# Nanobody design against ribosomal protein bL12

The target is large ribosomal subunit protein bL12 from the Terrabacteria group.

Target sequence: MTKEQIIEAVKNMTVLELNELVKAIEEEFGVTAAAPVVVAGGAAAGAEAAAEKTEFDVILADAGAQKIKVIKVVREITGLGLKEAKDLVDNTPKPIKEGIAKEEAEEIKAALEEAGAKVEIK

Starting nanobody, numbered sequentially along the chain: QVQLQESGGGLVEAGGSLRLSCLGSGLTSRLLRRGWFRQAPGKEREFVASISRFSDDTNYADSVKGRFTISRDNAKNTVYLQMSSLKPEDTAVYYCAGESLYRGLVWGQGTQVTVSS

Structure prediction before any mutation:
């Protein structure tokens, strides 16, 4: 209800939860919400000026300790069979997806990180 | 928390068609695969169809192959089940489900589909 209540709720959200909230707002109002801008400290202005890229690659940098879970996520992301997905996970670093929108790349990164992987978006 | 809401159920004549929708809200990014189950009176809940959140991989129960098509619209957080050539045997409560990495299946509330002869 109050602005302070909304701010407190957002502070307690994970990055994944916040991303889903932004998508819900965009769908509800039929617009694209501007990316949150962090003004304190001044670093956000530099990021805005540099951000011209529209296609991104998701790199599985390291599978981490839970390879079986990472393999499951990779299969869902790529549609590969078990053998092909396992080979990819065993031979990191490897690209998982290439030439996709930033929003999709962030969602894929979040799914792989939930499984314990290290992921880079380039 | 993830919430799933079905819609589009109702009464339809045998041979007819119906499209179910499953709107997701909350942390749907934690779901790897979404799908549909159904439960007829006096029977166990059974798998109908599933689709990957990220790829075009789909899976269908033998009883519905060729008649039902699952699809998704990730921008709308919605999964659809297009049902055609409906039979009285398809009468059931249809549940949307989502598979998470750690918690198994998340369920919707269900929507009734009734196929009259």
């Amino acid at each position: 209800m109050t602005k302070e209540q909304i701010i407190e709720a957002v502070k307690n959200m994970t990055v994944l939860e916040l991303n889903e909230l932004v998508k819900a707002i965009e769908e509800e109002f039929g617009v694209t919400a501007a990316a949150p801008v962090v003004v304190a400290g001044g670093a956000a202005a530099g990021a805005e000026a540099a951000a011209e890229k529209t296609e991104f690659d998701v790199i599985l940098a390291d599978a981490g300790a839970q390879k079986i879970k990472v393999i499951k996520v990779v299969r869902e992301i790529t549609g590969l069979g078990l053998k092909e997905a396992k080979d990819l996970v065993d031979n990191t670093p490897k690209p998982i997806k290439e030439g996709i929108a930033k929003e999709e790349a962030e969602e894929i990164k979040a799914a792989l990180e939930e499984a314990g992987a290290k992921v880079e978006i380039k | 928390q993830v919430q799933l809401q079905e819609s589009g159920g109702g009464l339809v004549e045998a041979g007819g068609s119906l499209r179910l929708s499953c709107l997701g809200s909350g942390l749907t990014s934690r779901l790897l695969r979404r799908g549909w189950f159904r439960q007829a009176p006096g029977k166990e809940r059974e798998f109908v169809a599933s689709i990957s959140r990220f790829s075009d991989d789909t899976n269908y129960a033998d009883s519905v192959k060729g008649r039902f098509t699952i699809s998704r619209d990730n921008a709308k957080n919605t999964v659809y089940l297009q049902m055609s050539s409906l039979k009285p045997e398809d009468t059931a409560v249809y549940y949307c489900a989502g598979e998470s990495l750690y918690r198994g299946l998340v369920w919707g509330q269900g929507t009734q589909v009734t196929v009259s002869s």

All structures and binding outcomes here are computed predictions, not measurements.

## Mutant 1

Phenylalanine in place of Tyr102, in the nanobody's CDR3, lowers predicted affinity relative to the starting design, which remains the template (the best design so far). Tyrosine lies against target Lys69 and Glu114 and hydrogen-bonds to the Glu114 backbone. The mutant cannot be placed reliably on the target. Only a hydroxyl is removed, which suggests that this site favors a polar group.

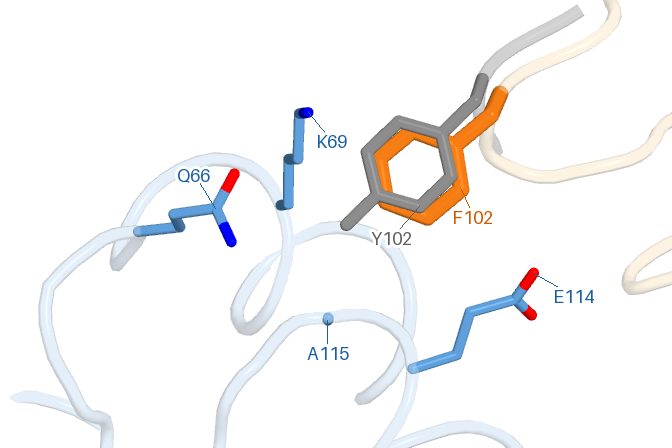
Phenylalanine in place of Tyr102 near target Lys69 and Glu114, with the old side chain gray, the new one orange and target residues blue. The close-ups each come from a single predicted structure, whose polar contacts are dashed; some don't hold up in repeat predictions, and the text doesn't count them.

## Mutant 2

With phenylalanine in place of Leu27, tyrosine in place of Leu32 and valine in place of Phe54, predicted affinity is much lower. In the template's CDR1, Leu27 only grazes target Leu16, while Leu32 rests on target Lys72, Val73 and Glu76. Phe54, in CDR2, covers a helical patch formed by target Glu76, Ile77, Glu107, Ile108 and Ala111. Valine may be too small for that patch and tyrosine too bulky at 32, but the mutant's pose is uncertain and the effects cannot be separated. The template stays.

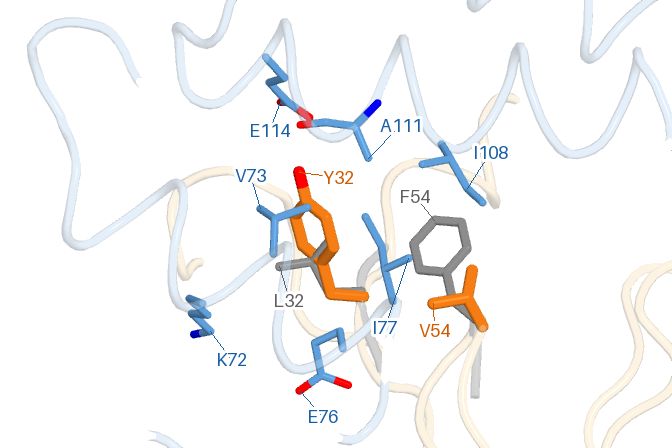
Valine in place of Phe54 and tyrosine in place of Leu32, overlaid on the earlier pose near target Val73, Glu76, Ile77 and Ile108.

## Mutant 3

Aspartate in place of Leu101 gives a much lower predicted affinity and is dropped. This CDR3 leucine sits against target Lys69, Val73 and Ala115, a helical surface that offers mostly nonpolar carbon. No dependable pose emerges with aspartate, probably because it gives up that packing and brings a charge close to target Glu114.

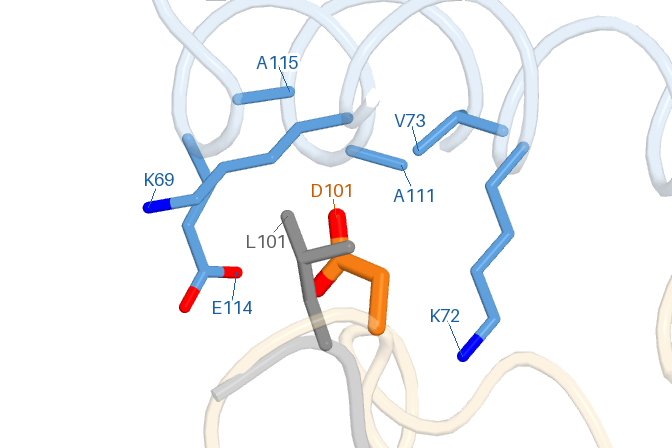
Aspartate in place of Leu101, with target Lys69, Val73, Glu114 and Ala115.

## Mutant 4

Lysine in place of Ser52 makes predicted affinity much lower, so serine stays. The CDR2 serine hydrogen-bonds to both the backbone and the side chain of target Glu76. A lysine might seem a natural partner for glutamate, yet the mutant has no clear binding position. The long side chain probably cannot fit where a small hydroxyl makes close bonds.

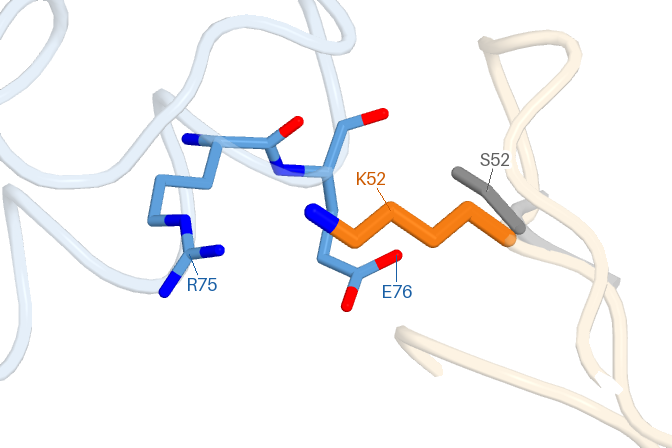
Lysine in place of Ser52, overlaid on the earlier pose beside target Arg75 and Glu76.

## Mutant 5

Glutamine in place of Arg30, together with valine in place of Leu32, lowers predicted affinity. In the template's CDR1, Arg30 forms a salt bridge with target Glu114, and Leu32 contacts target Lys72, Val73 and Glu76. Glutamine lacks the charge and valine has less reach. Either could matter, and the pose is too uncertain to tell. Neither is kept.

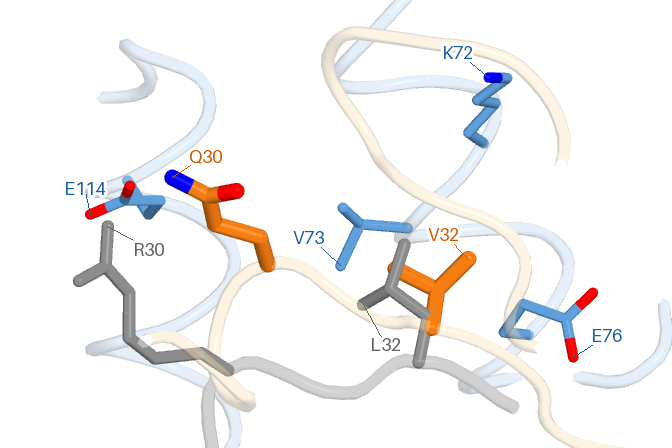
Glutamine in place of Arg30 and valine in place of Leu32, with target Lys72, Val73, Glu76 and Glu114.

## Mutant 6

Predicted affinity with glutamine in place of both Glu99 and Leu101 is much lower. Glu99, in CDR3, lies along target Lys72 and forms a salt bridge with it, which a neutral amide cannot do. Glutamine at 101 also puts a polar group where leucine meets target Val73 and Ala115. Both changes plausibly contribute, though the mutant yields no trustworthy complex. The template is unchanged.

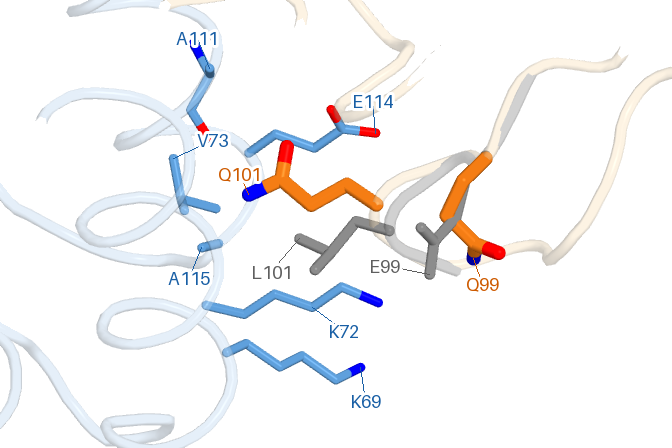
Glutamine in place of Glu99 and Leu101, overlaid on the earlier pose near target Lys72, Val73 and Ala115.

## Mutant 7

Isoleucine in place of Phe54 and tyrosine in place of Glu99 give a much lower predicted affinity, and both are discarded. Isoleucine is hydrophobic but lacks the broad ring that spans target Ile77, Ile108 and Ala111. Tyrosine removes the charge that pairs with target Lys72. With the pose unresolved, either loss could be responsible.

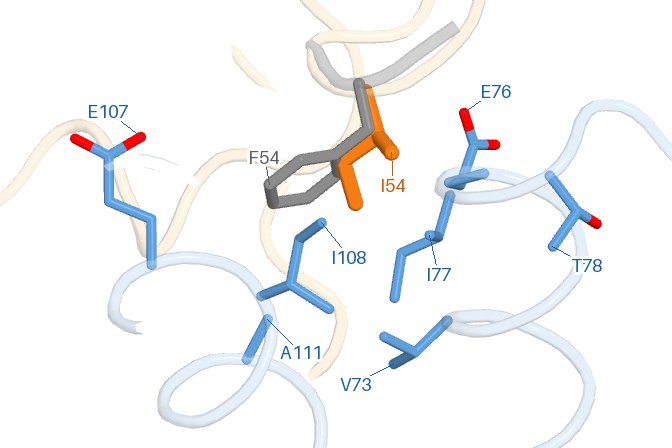
Isoleucine in place of Phe54, overlaid on the earlier pose among target Ile77, Ile108 and Ala111.

## Mutant 8

With glycine in place of Ser29 and proline in place of Leu101, predicted affinity is lower, and the template stands. Ser29, in CDR1, has no lasting contact with the target, whereas Leu101 meets target Lys69, Val73 and Ala115. Proline is nonpolar but shorter, and it constrains the backbone, while glycine may loosen CDR1. These are only possible causes, since the mutant's placement is unreliable.

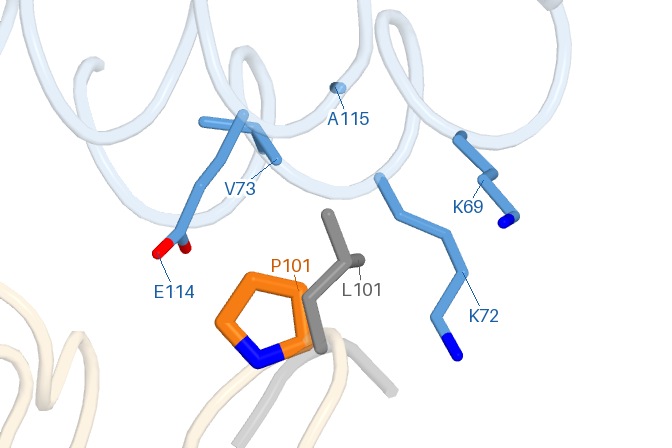
Proline in place of Leu101, with target Lys69, Val73 and Ala115.

## Mutant 9

Threonine in place of Ser52, combined with isoleucine in place of Tyr102, leaves predicted affinity much lower. Threonine keeps a hydroxyl, but its extra methyl may crowd the bonds to target Glu76. Isoleucine has no side-chain group that can replace tyrosine's bond to the backbone of target Glu114. No convincing pose is found, and neither mutation goes forward.

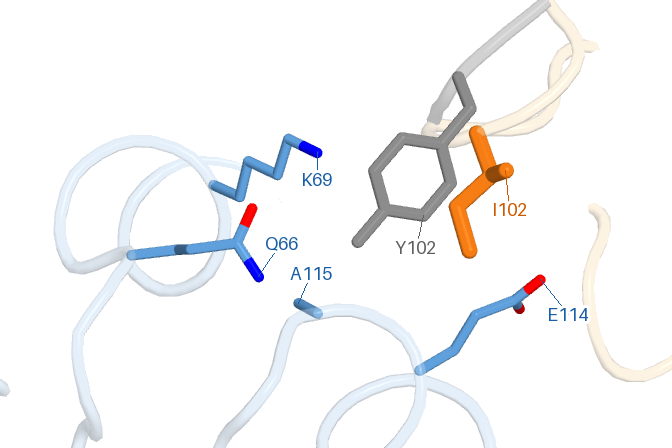
Isoleucine in place of Tyr102, with target Lys69, Glu114 and Ala115.

## Mutant 10

Isoleucine in place of Ser52, tyrosine in place of Phe54 and arginine in place of Ser55 together give a much lower predicted affinity. Both CDR2 serines hydrogen-bond to the backbone of target Glu76, and larger residues probably disrupt that close approach. Tyrosine retains the ring that covers target Ile77 and Ile108, but its own effect cannot be judged in this poorly defined complex. All three are dropped.

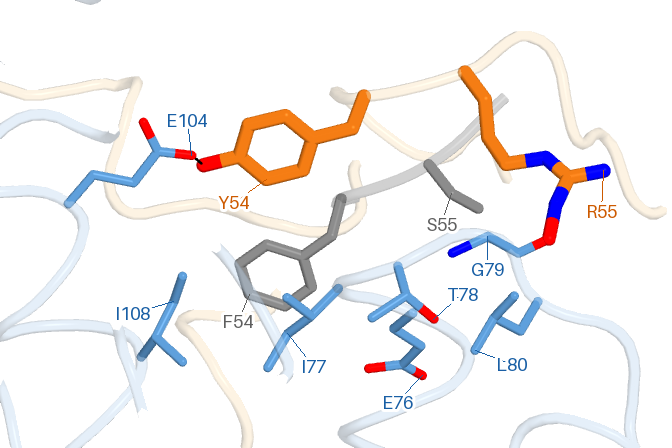
Tyrosine in place of Phe54 and arginine in place of Ser55, with target Glu76, Ile77, Gly79 and Ile108.

## Mutant 11

Asparagine in place of Tyr102 gives a higher predicted affinity and becomes the template. The ring's packing against target Lys69 and Glu114 and its bond to the Glu114 backbone give way to a hydrogen bond with Lys69. Taken with the phenylalanine result, this suggests that hydrogen bonding matters more than ring packing between these charged target residues.

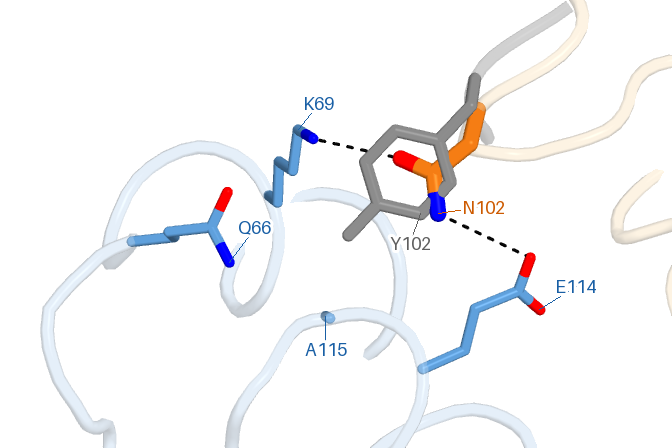
Asparagine in place of Tyr102, with target Gln66, Lys69 and Glu114.

## Mutant 12

With tyrosine in place of Arg103 and valine in place of Leu105, predicted affinity is higher, and both join the template. Neither original CDR3 residue holds a steady contact with the target. Tyr103 just brushes target Glu114, and Val105 remains unengaged. Elsewhere, the backbone of nanobody Phe54 gains a hydrogen bond to Lys97, on a target strand, while Phe54 stops packing against target Glu76. The contacts at the mutated sites do not explain the gain, which may come from loop shape.

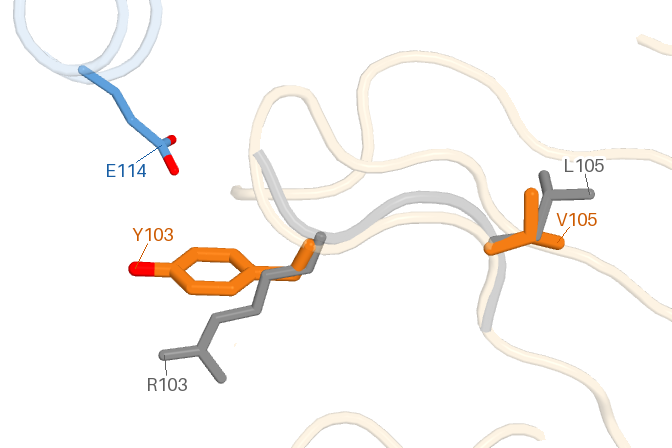
Tyrosine in place of Arg103 and valine in place of Leu105, with target Glu114.

## Mutant 13

Tyrosine in place of Phe54, tryptophan in place of Asp57 and proline in place of Gly104 raise predicted affinity, and all three are carried forward. Asp57, in CDR2, only skims Gly79 in a target loop, whereas tryptophan lies across target Arg75, Glu76 and Gly79. Tyr54 keeps the contacts with target Ile77, Glu107, Ile108 and Lys97 but loses Ala111. Pro104 makes no steady contact, though it may stiffen CDR3. The broad new tryptophan surface is a plausible source of the gain, but it is not tested alone.

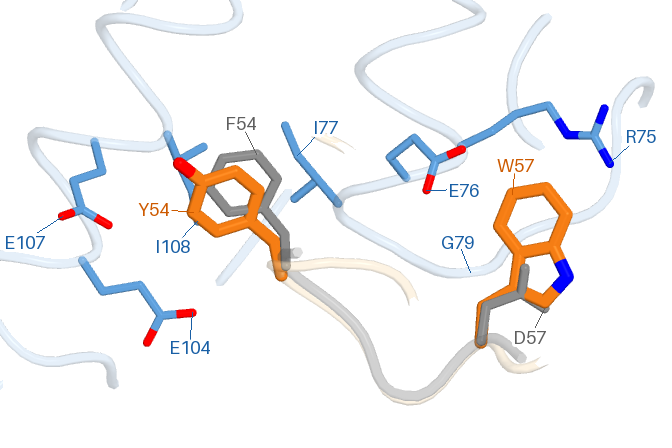
Tyrosine in place of Phe54 and tryptophan in place of Asp57, with target Arg75, Glu76, Ile77, Gly79 and Ile108.

## Mutant 14

Isoleucine in place of Leu32 and methionine in place of Glu99 make predicted affinity much lower, so the template is retained. Leu32 now rests only on target Glu76, and isoleucine's different branching may fit less well. Glu99 bridges to target Lys72 but also sits near the like charge of target Glu76. Methionine removes both attraction and repulsion, and the salt bridge may be worth more. The mutant has no reliable pose to confirm this.

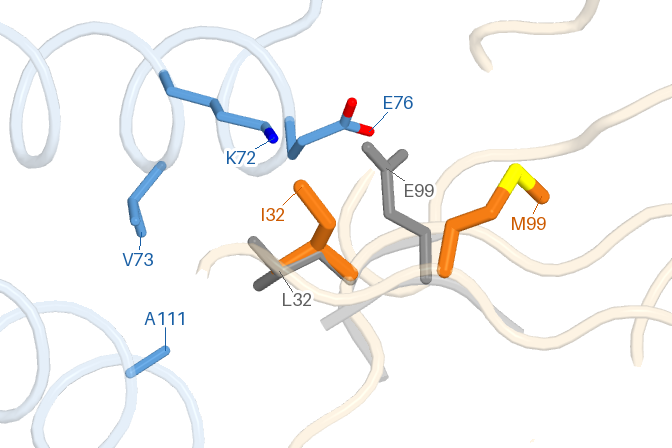
Isoleucine in place of Leu32 and methionine in place of Glu99, overlaid on the earlier pose near target Lys72 and Glu76.

## Mutant 15

Predicted affinity with phenylalanine in place of Tyr54 and alanine in place of Thr58 is higher, making this the new template. The pose shifts. Phe54 regains target Glu76 and Ala111 alongside Ile77, Glu107 and Ile108, while the backbone bond to target Lys97 disappears. Nanobody Ser29 loses its packing on target Glu107, and nanobody Asn102 loses a hydrogen bond to target Glu114. Position 58, in CDR2, has no steady contact before or after. A ring without a hydroxyl may settle better into the nonpolar patch, although an indirect effect of alanine cannot be excluded.

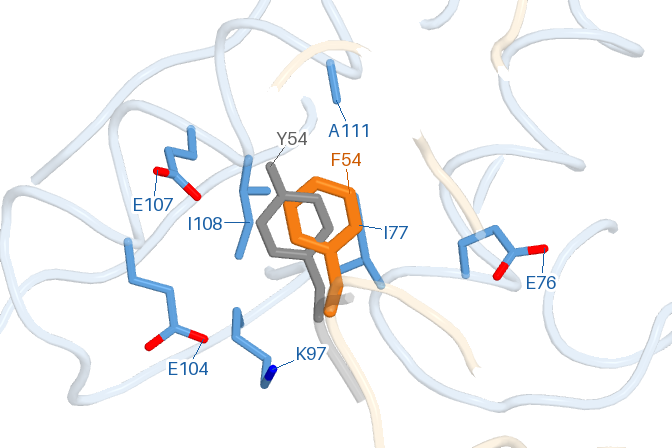
Phenylalanine in place of Tyr54, with target Glu76, Ile77, Glu107, Ile108 and Ala111.

## Mutant 16

Phenylalanine in place of Leu101 gives a much lower predicted affinity, and leucine stays. Both side chains touch target Lys69, Val73, Glu114 and Ala115, so those contacts alone do not explain the drop. Nanobody Asn102 loses its bond to target Lys69, and nanobody Phe54 trades packing on target Glu76 for a backbone bond to target Lys97. The larger ring may push neighboring contacts out of position.

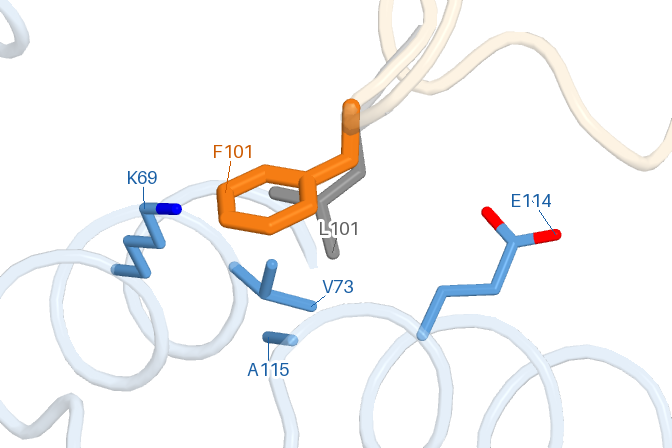
Phenylalanine in place of Leu101, with the old binder overlaid on the new pose near target Lys69, Val73, Glu114 and Ala115.

## Mutant 17

With aspartate in place of Ser55 and glutamine in place of Glu99, predicted affinity is much lower, and neither is kept. Aspartate replaces the serine that bonds to the backbone of target Glu76 and adds negative charge near that acid. Glutamine gives up the salt bridge to target Lys72. The pose is indeterminate, and both changes may contribute.

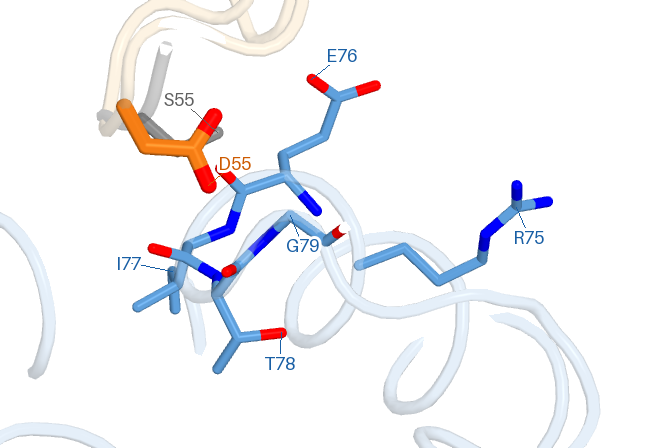
Aspartate in place of Ser55, overlaid on the earlier pose near target Arg75, Glu76 and Ile77.

## Final design

Mutant 15 is the best design overall, with a confidently modelled interface and a much higher predicted affinity than the start. It carries Trp57, Ala58, Asn102, Tyr103, Pro104 and Val105, with Phe54 restored.

Final sequence: QVQLQESGGGLVEAGGSLRLSCLGSGLTSRLLRRGWFRQAPGKEREFVASISRFSDWANYADSVKGRFTISRDNAKNTVYLQMSSLKPEDTAVYYCAGESLNYPVVWGQGTQVTVSS

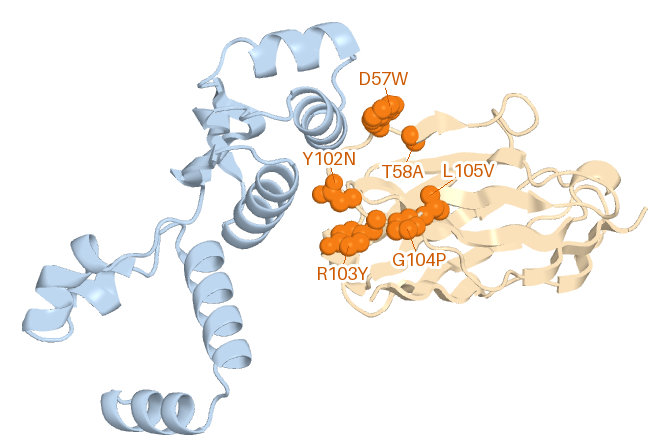
The whole final complex, with the target pale blue, the nanobody pale orange and side chains that differ from the start as orange spheres.

## What the predictions favor

Target Glu76 is the hub of the interface. The predictions favor small hydroxyl side chains at nanobody positions 52 and 55 to hydrogen-bond with it, Arg33 to pair with its charge, and Leu32 and Trp57 to pack against it. The tryptophan also covers target Arg75.

The nonpolar patches appear to select for shape. Target Ile77, Ile108 and Ala111 suit an aromatic ring at nanobody position 54, with phenylalanine in the best design. Target Val73 and Ala115 suit leucine at 101.

Around these patches, nanobody Glu99 pairs with target Lys72 and nanobody Arg53 with target Glu107, although Arg33 and Arg53 are never varied. A compact polar residue is favored at 102, where the final asparagine bonds to target Lys69 and the Glu114 backbone.

The predictions argue against lysine at 52, aspartate or phenylalanine at 101, and phenylalanine at 102. On the weaker evidence of combined mutations, they also disfavor replacing Leu32, enlarging or charging Ser55, removing the ring at 54 and neutralizing Glu99.